Designing a minibinder against a SprT-like domain-containing protein

The target is a SprT-like domain-containing protein from Beutenbergiaceae.

Target sequence: MELFAARHLALGLMRQHGLGRWKLTFDRAKVRAGQCRFDRHEISLSRPLTLLHDEAEVTETVLHEIAHALVGPSHHHDDVWKAKARALGARGETTLRTDKRPPAAWVGTCPAGHEVHRHQRPSRPRSCARCSRTFDLDALVTWRWNGQVVPMTSAYQAELAEVRQLYGVARGA

Starting binder, the first baseline: DLDEAFDFYLEIFEFFRQAIKKTKDPKVKEELKRMRKRKKERMKEYFDREFEEKKKRGEFDPDLSSAVSEFLNSKQ

The predicted pose of the binder on its target:
Amino acid sequence: MELFAARHLALGLMRQHGLGRWKLTFDRAKVRAGQCRFDRHEISLSRPLTLLHDEAEVTETVLHEIAHALVGPSHHHDDVWKAKARALGARGETTLRTDKRPPAAWVGTCPAGHEVHRHQRPSRPRSCARCSRTFDLDALVTWRWNGQVVPMTSAYQAELAEVRQLYGVARGA
Amino acid sequence: DLDEAFDFYLEIFEFFRQAIKKTKDPKVKEELKRMRKRKKERMKEYFDREFEEKKKRGEFDPDLSSAVSEFLNSKQ
Repeated sequence: MELFAARHLALGLMRQHGLGRWKLTFDRAKVRAGQCRFDRHEISLSRPLTLLHDEAEVTETVLHEIAHALVGPSHHHDDVWKAKARALGARGETTLRTDKRPPAAWVGTCPAGHEVHRHQRPSRPRSCARCSRTFDLDALVTWRWNGQVVPMTSAYQAELAEVRQLYGVARGA
Repeated sequence: DLDEAFDFYLEIFEFFRQAIKKTKDPKVKEELKRMRKRKKERMKEYFDREFEEKKKRGEFDPDLSSAVSEFLNSKQ
């Protein structure tokens, strides 16, 4: 669904259900379709999932988050929330019934065996955040597409070469 | 993905900060500072180009643009 159309749909539903003063934003989430931010009076939708979902799927996500906003932050997916979600016309389920998600064809592995999943070919090097809070070449993530080692982009290769040079200079100290 | 690119730059500049702090050799410290300055220039060039392309497609994210500008204008 186009983001402009999704914004229009979501704001309309929010006004219909008493959230006309709340904001709608888009975020980077690739697994969670929506989020209710009670302290900001804000509903946030996943940009990548919204682009992949149809109007019915976006409606379900928006109604799910509206239910959270109406019942309050102490009701995760309990019976109070489920009752409200069903009253709004949503299914009242914890997750979307559909499995429409971007496939995670890219799997990155660090030397310690931790995995990172991406839907698109990574354009820049990454180190494992579980192994180090800062970029650490000893925790460099290496990538496979559908289980196969494939060439990374020229931009990726150039950035990795710079990181190796940087690390060599820092270690020479 | 511009968000992922920004996260990469944040991680790299944190590495620069730690490495410069820990380095005792003045020649190595100065080389690291030159590399950091050049990297900031390349980061600015990259995001200036990408944000201009996003504006042409109606996909400009002003919150990300502000975050990038604030970072580039910082003294890190």

Nothing here is measured: every structure and every effect on binding is a model's prediction.

Problem 1. Could you check whether E11Q+F15Y gives the target a stronger predicted partner than the baseline?

Solution. Yes, a stronger predicted partner. In the binder's first helix, E11 only grazes the target, whereas Q11 rests against target F135, perhaps because a neutral amide suits that ring better than a charge does. Binder Y15 keeps the old phenylalanine's contacts with target L166, Y167 and A170. The binder shifts, and its T23 leaves target A173. Either mutation could be responsible, and both join the baseline.

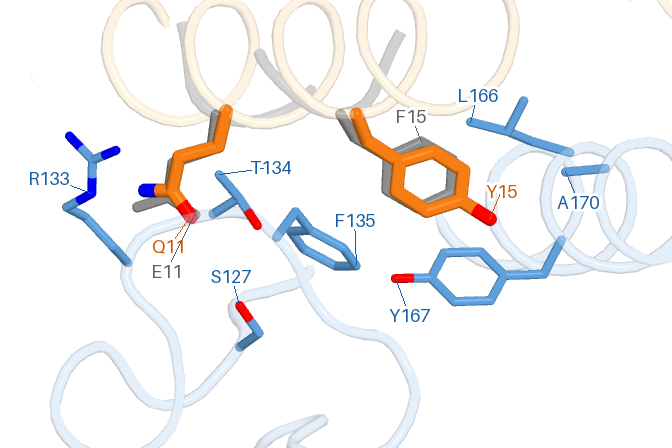
E11Q+F15Y near target F135, L166, Y167 and A170, with old side chains gray, new ones orange and target residues blue. Throughout, dashed lines are the polar contacts of just the one model drawn; the text follows the consensus of the predictions, so the two can differ.

Problem 2. How should F16M+S65A rank against the baseline in predicted binding?

Solution. Above it, according to the model. M16 in the binder's first helix touches target L166 as F16 did, while position 65 in the third helix has no lasting contact either way. The binder shifts again: its E14 leaves target T134, but its Y9 gains a hydrogen bond to target E159 and its Q11 to the backbone of target F135. Flexible methionine may allow this reseating, though it is not tested alone. Both mutations are kept.

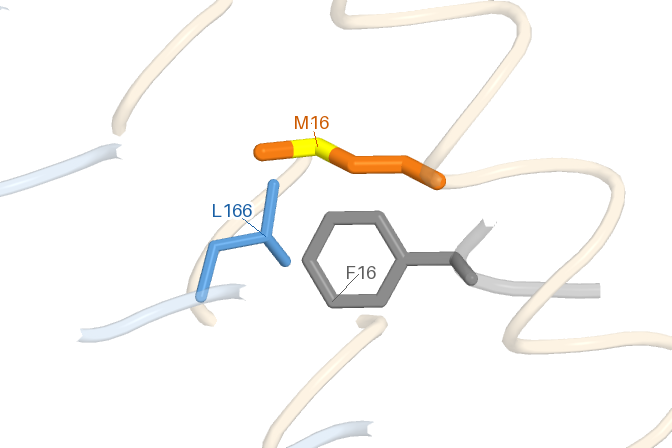
F16M beside target L166.

Problem 3. Can A5V+V28I be expected to out-bind the baseline?

Solution. Yes, in the prediction it can. Binder A5 hardly reaches target R124, but the larger V5 lies against it. I28, in the binder's second helix, retains valine's contact with target V169. Binder E4 now also presses against target R118, while binder Q11 loses its backbone hydrogen bond and binder Y46 leaves target R124. The added nonpolar surface plausibly outweighs these losses. Both mutations carry forward.

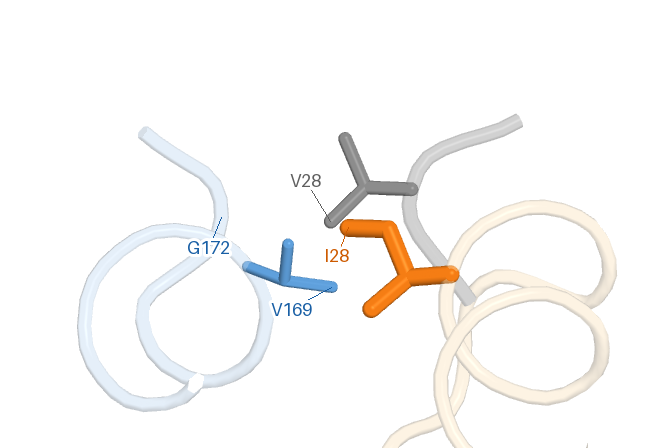
V28I near target V169 and G172.

Problem 4. Would swapping the baseline for E4R+E31A improve predicted binding?

Solution. No, it is a large predicted setback, with no reliable placement on the target. In the baseline, binder E4 forms a salt bridge with target R118, and binder E31 leans on target V169. Arginine would bring like charges together, and alanine would shorten the reach toward V169. Either could be to blame, and neither is kept.

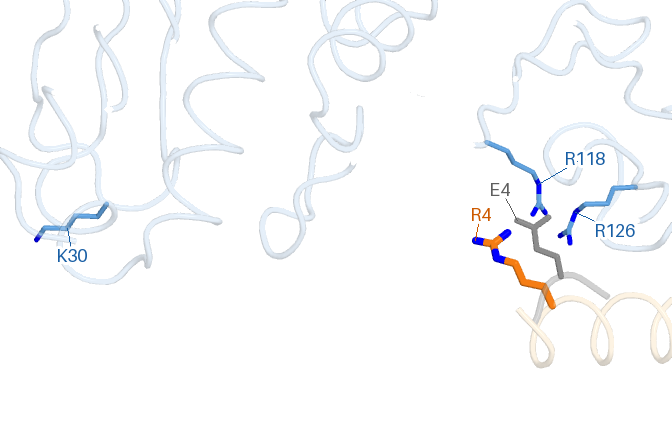
E4R near target K30, R118 and R126.

Problem 5. Would L32V+R42E be expected to bind any differently from the baseline?

Solution. Yes, far more weakly in the model, which finds no dependable bound arrangement. On the baseline's second helix, L32 covers target V169 and A170, and R42 pairs with target E162. Valine is shorter and less suited to a helix, and glutamate would face another negative charge, so both are plausible causes. The baseline stands.

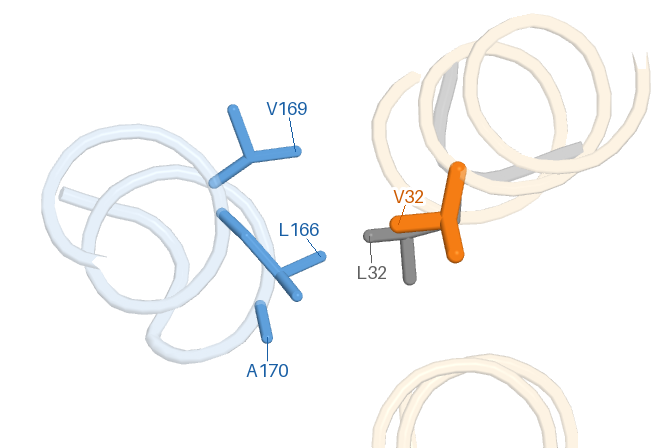
L32V overlaid on the baseline pose, with target L166, V169 and A170.

Problem 6. Would ordering F8Y+I12S give a better predicted binder than the baseline?

Solution. No, a far worse predicted binder, whose position is uncertain. Binder F8 normally nestles among target R124, P125, F135, E159 and V163, and binder I12, a helical turn away, also meets F135. Both mutations add polarity here, and serine removes nonpolar bulk as well. This pair alone cannot separate their effects, and it is dropped.

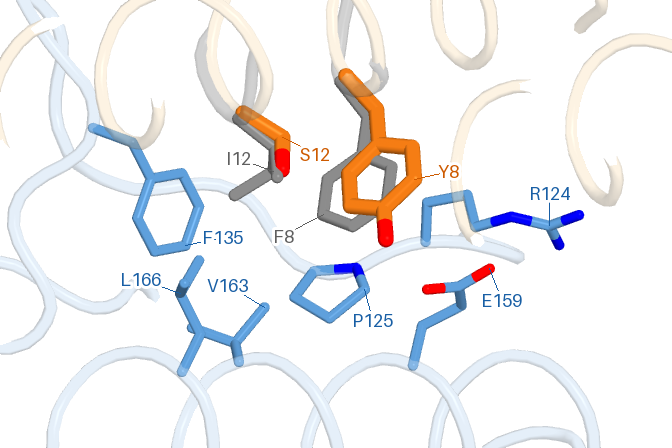
F8Y+I12S overlaid on the baseline pose, with target R124, P125, F135, E159 and V163.

Problem 7. Does I12M+I28M give the target a stronger predicted partner than the baseline?

Solution. No, a much weaker predicted one. Binder M12 still touches target F135 and adds V163, but binder M28 trades target V169 for A173. As the binder moves, its L32 loses target A170 and its M35 loses target V169. The longer, unbranched side chains may unseat the second helix, suggesting that shape matters as well as hydrophobicity. Neither is adopted.

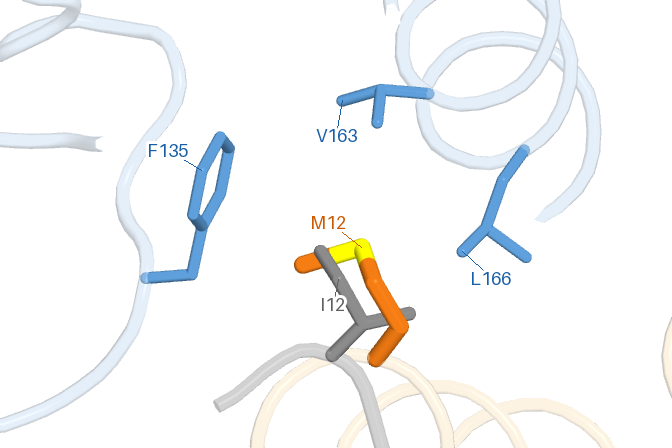
I12M among target F135, V163 and L166.

Problem 8. How should D3N+F6L rank against the baseline in predicted binding?

Solution. About level in the prediction. Neutral N3 gives up the salt bridge from binder D3 to target R28, and binder position 6 makes no persistent contact with either side chain. Binder I12 picks up target V163. The bridge seems dispensable, unless that new contact offsets its loss. The baseline is unchanged.

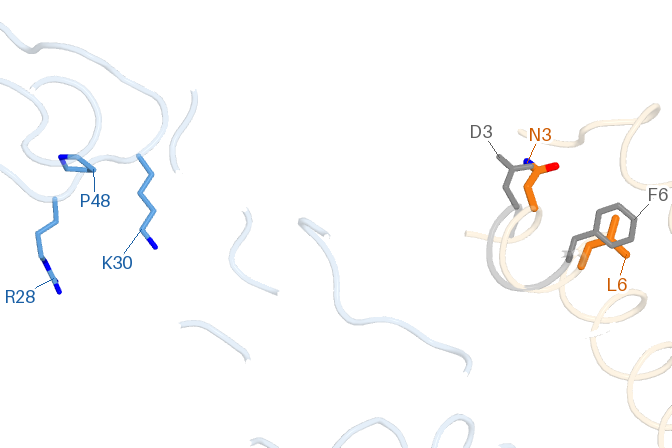
D3N+F6L near target R28, K30 and P48.

Problem 9. Can F6L+D61N be expected to out-bind the baseline?

Solution. No, the computed result is roughly a tie. Neither binder position 6 nor loop position 61 holds on to the target, before or after. Binder I12 again gains target V163, while binder E4 fits less closely against target R118. These small rearrangements bring no evident benefit, so the baseline stays.

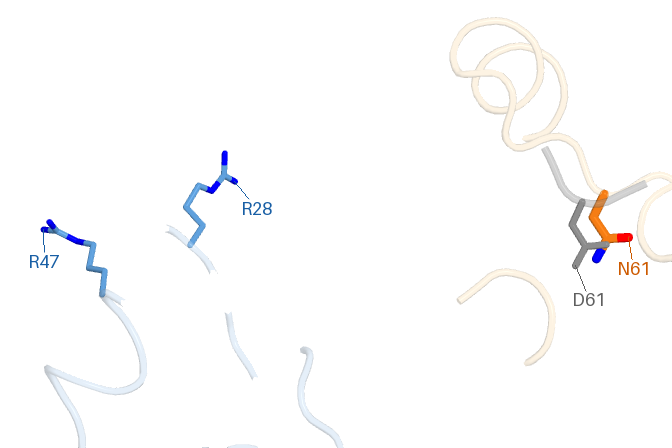
D61N with target R28 and R47.

Problem 10. Would swapping the baseline for Q11E+K39P improve predicted binding?

Solution. No, it is a severe predicted setback, leaving no convincing bound structure. Q11E returns a charge to the vicinity of target F135. K39P removes the binder lysine that bridges to target E159 and E162, and puts a helix-breaking residue in the second helix. Since the starting binder docks with E11, proline is the likelier culprit, though it is not isolated. Both are discarded.

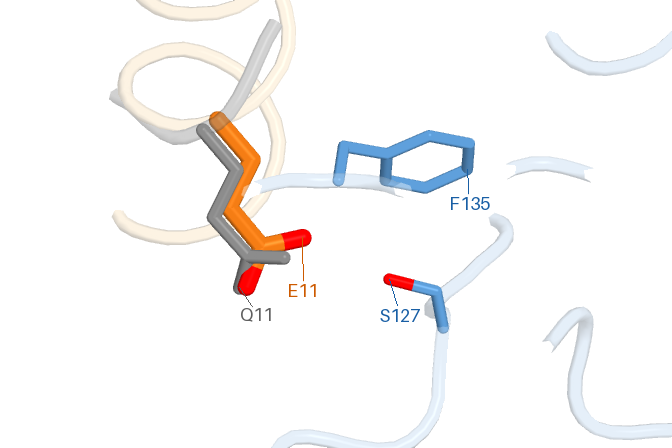
Q11E overlaid on the baseline pose, with target S127 and F135.

Problem 11. Would D3S+F8Y be expected to bind any differently from the baseline?

Solution. No, predicted binding is essentially the same. Binder S3 forfeits the bridge to target R28. Binder Y8 keeps most of phenylalanine's neighbors, loses target F135 and hydrogen-bonds to target E159, while binder Y9 loses its own bond to E159. This looks like an even exchange, and it points to I12S as the main liability in Problem 6. The baseline is retained.

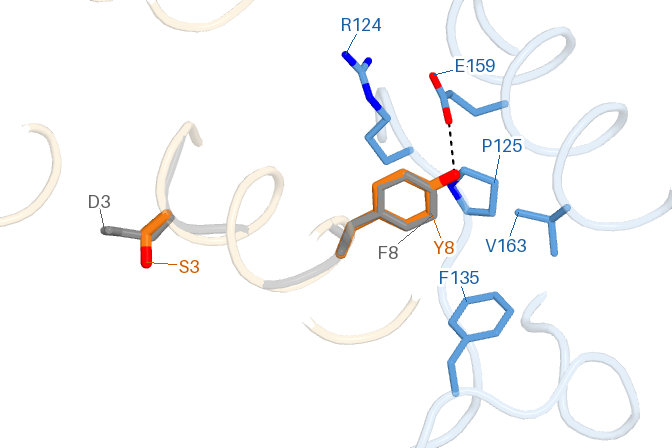
D3S+F8Y with the baseline overlaid on the mutant's pose, showing target R124, P125, F135, E159 and V163.

Problem 12. Would ordering Q18K+K27E give a better predicted binder than the baseline?

Solution. No, a roughly equivalent one in the model. Binder position 18 only brushes target T134 as either glutamine or lysine, and position 27 on the binder's second helix has no stable partner with either charge. Both probably lie too far toward the periphery to matter. Neither carries forward.

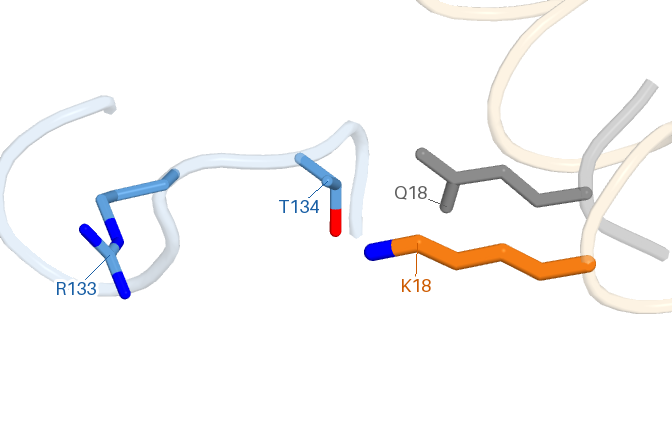
Q18K near target R133 and T134.

Problem 13. Could you check whether F6Y+F8Y gives the target a stronger predicted partner than the baseline?

Solution. No, about an equivalent predicted partner. Binder Y6, like F6, finds no lasting contact. Binder Y8 again leaves target F135 and takes over the hydrogen bond to target E159 from binder Y9. A new bond apparently adds little when it displaces an existing one. The baseline holds.

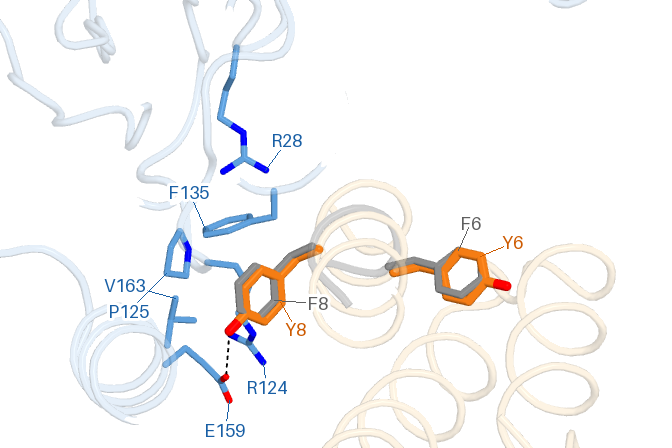
F6Y+F8Y with target R28, R124, P125, F135, E159 and V163.

Problem 14. How should Y9F+L64E rank against the baseline in predicted binding?

Solution. Below it, the model predicts. Without its hydroxyl, binder position 9 loses the hydrogen bond to target E159 and has no regular contact left. That is a plausible cause, but L64E could contribute: although position 64 in the binder's third helix does not engage the target, a charge there might disturb the fold. Both are set aside.

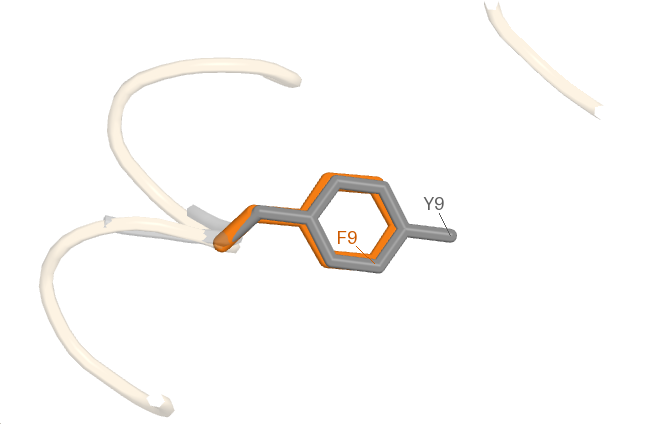
Y9F with the baseline overlaid on the mutant's pose and no target residue close enough to draw.

Problem 15. Can E4L+F6E be expected to out-bind the baseline?

Solution. No, it is predicted to fall short. Binder L4 lies against target R118, P122 and R126 but cannot make E4's salt bridge. The binder shifts, and its E6 touches target F4, pairs with target R7 and hydrogen-bonds to target H8. Binder D3 gains a bridge to target R118, and binder I12 reaches target V163. These added contacts do not explain the decline; losing E4's bridge or altering the pose may cost more than they return. The mutant is not kept.

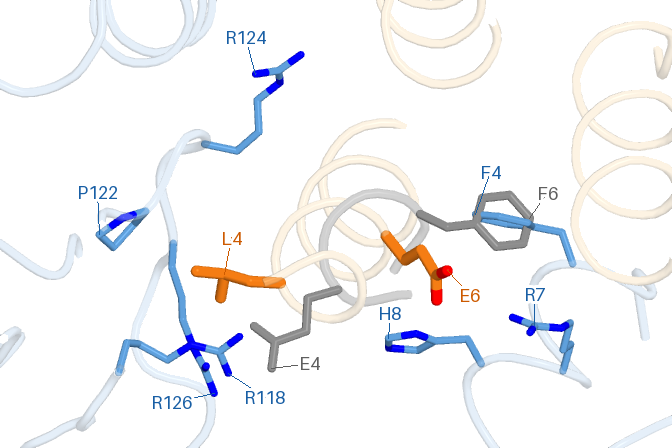
E4L+F6E with the baseline overlaid on the mutant's pose, showing target F4, R7, H8, R118, P122 and R126.

Problem 16. Would ordering D1E+I12A give a better predicted binder than the baseline?

Solution. No, a far worse predicted binder that the model cannot place reliably. D1E preserves the charge at the binder's tip, which only skims target Q120. I12A removes most of the side chain that meets target F135, making it the more probable cause, in keeping with the other mutants at position 12. Neither is kept.

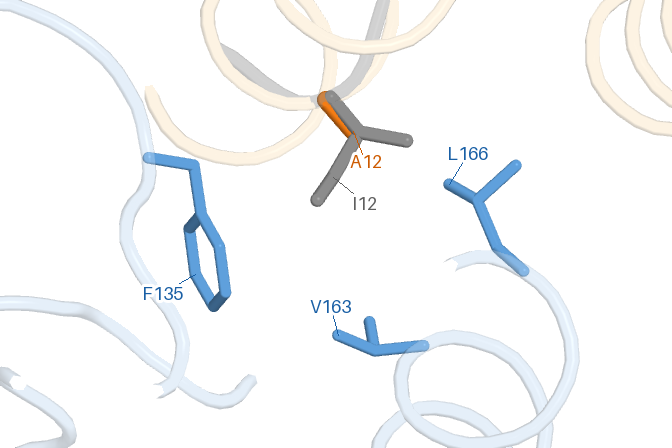
I12A overlaid on the baseline pose, with target F135, V163 and L166.

The best design overall is the mutant from Problem 3, carrying A5V+E11Q+F15Y+F16M+V28I+S65A. Its interface is modelled with confidence, and it is predicted to bind far better than the start.

Final sequence: DLDEVFDFYLQIFEYMRQAIKKTKDPKIKEELKRMRKRKKERMKEYFDREFEEKKKRGEFDPDLASAVSEFLNSKQ

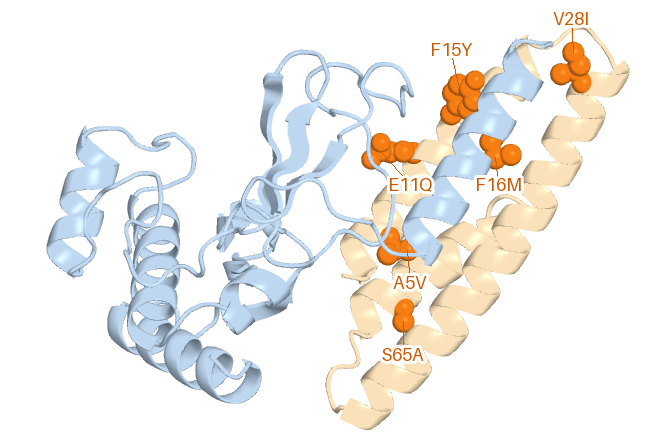
The final complex, with the target pale blue, the binder pale orange and side chains that differ from the start as orange spheres.

The predictions favor a binder whose first two helices cover the target's nonpolar surface around F135, V163, L166 and V169. On the binder's first helix, that means phenylalanine or tyrosine at 8 and isoleucine at 12. Binder V5, Q11, Y15, M16 and I28 also line the interface and belong to favorable pairs, though none is tested alone. Binder L32 and M35 complete the hydrophobic face.

Around that face, the predictions favor matched polar groups: an acid at binder position 4 for target R118, a tyrosine hydroxyl at binder 9 or 8 for target E159, and basic residues at binder 39 and 42 for the acidic patch of target E159 and E162. Binder positions 3, 18, 27 and 61 tolerate the mutations tried, as does 6 with leucine or tyrosine. As far as paired mutations can show, the changes to avoid are shrinking or reshaping binder I12, loosening the second helix's hold on target V169, reversing the charge at binder 4 or 42, and placing proline in an interface helix.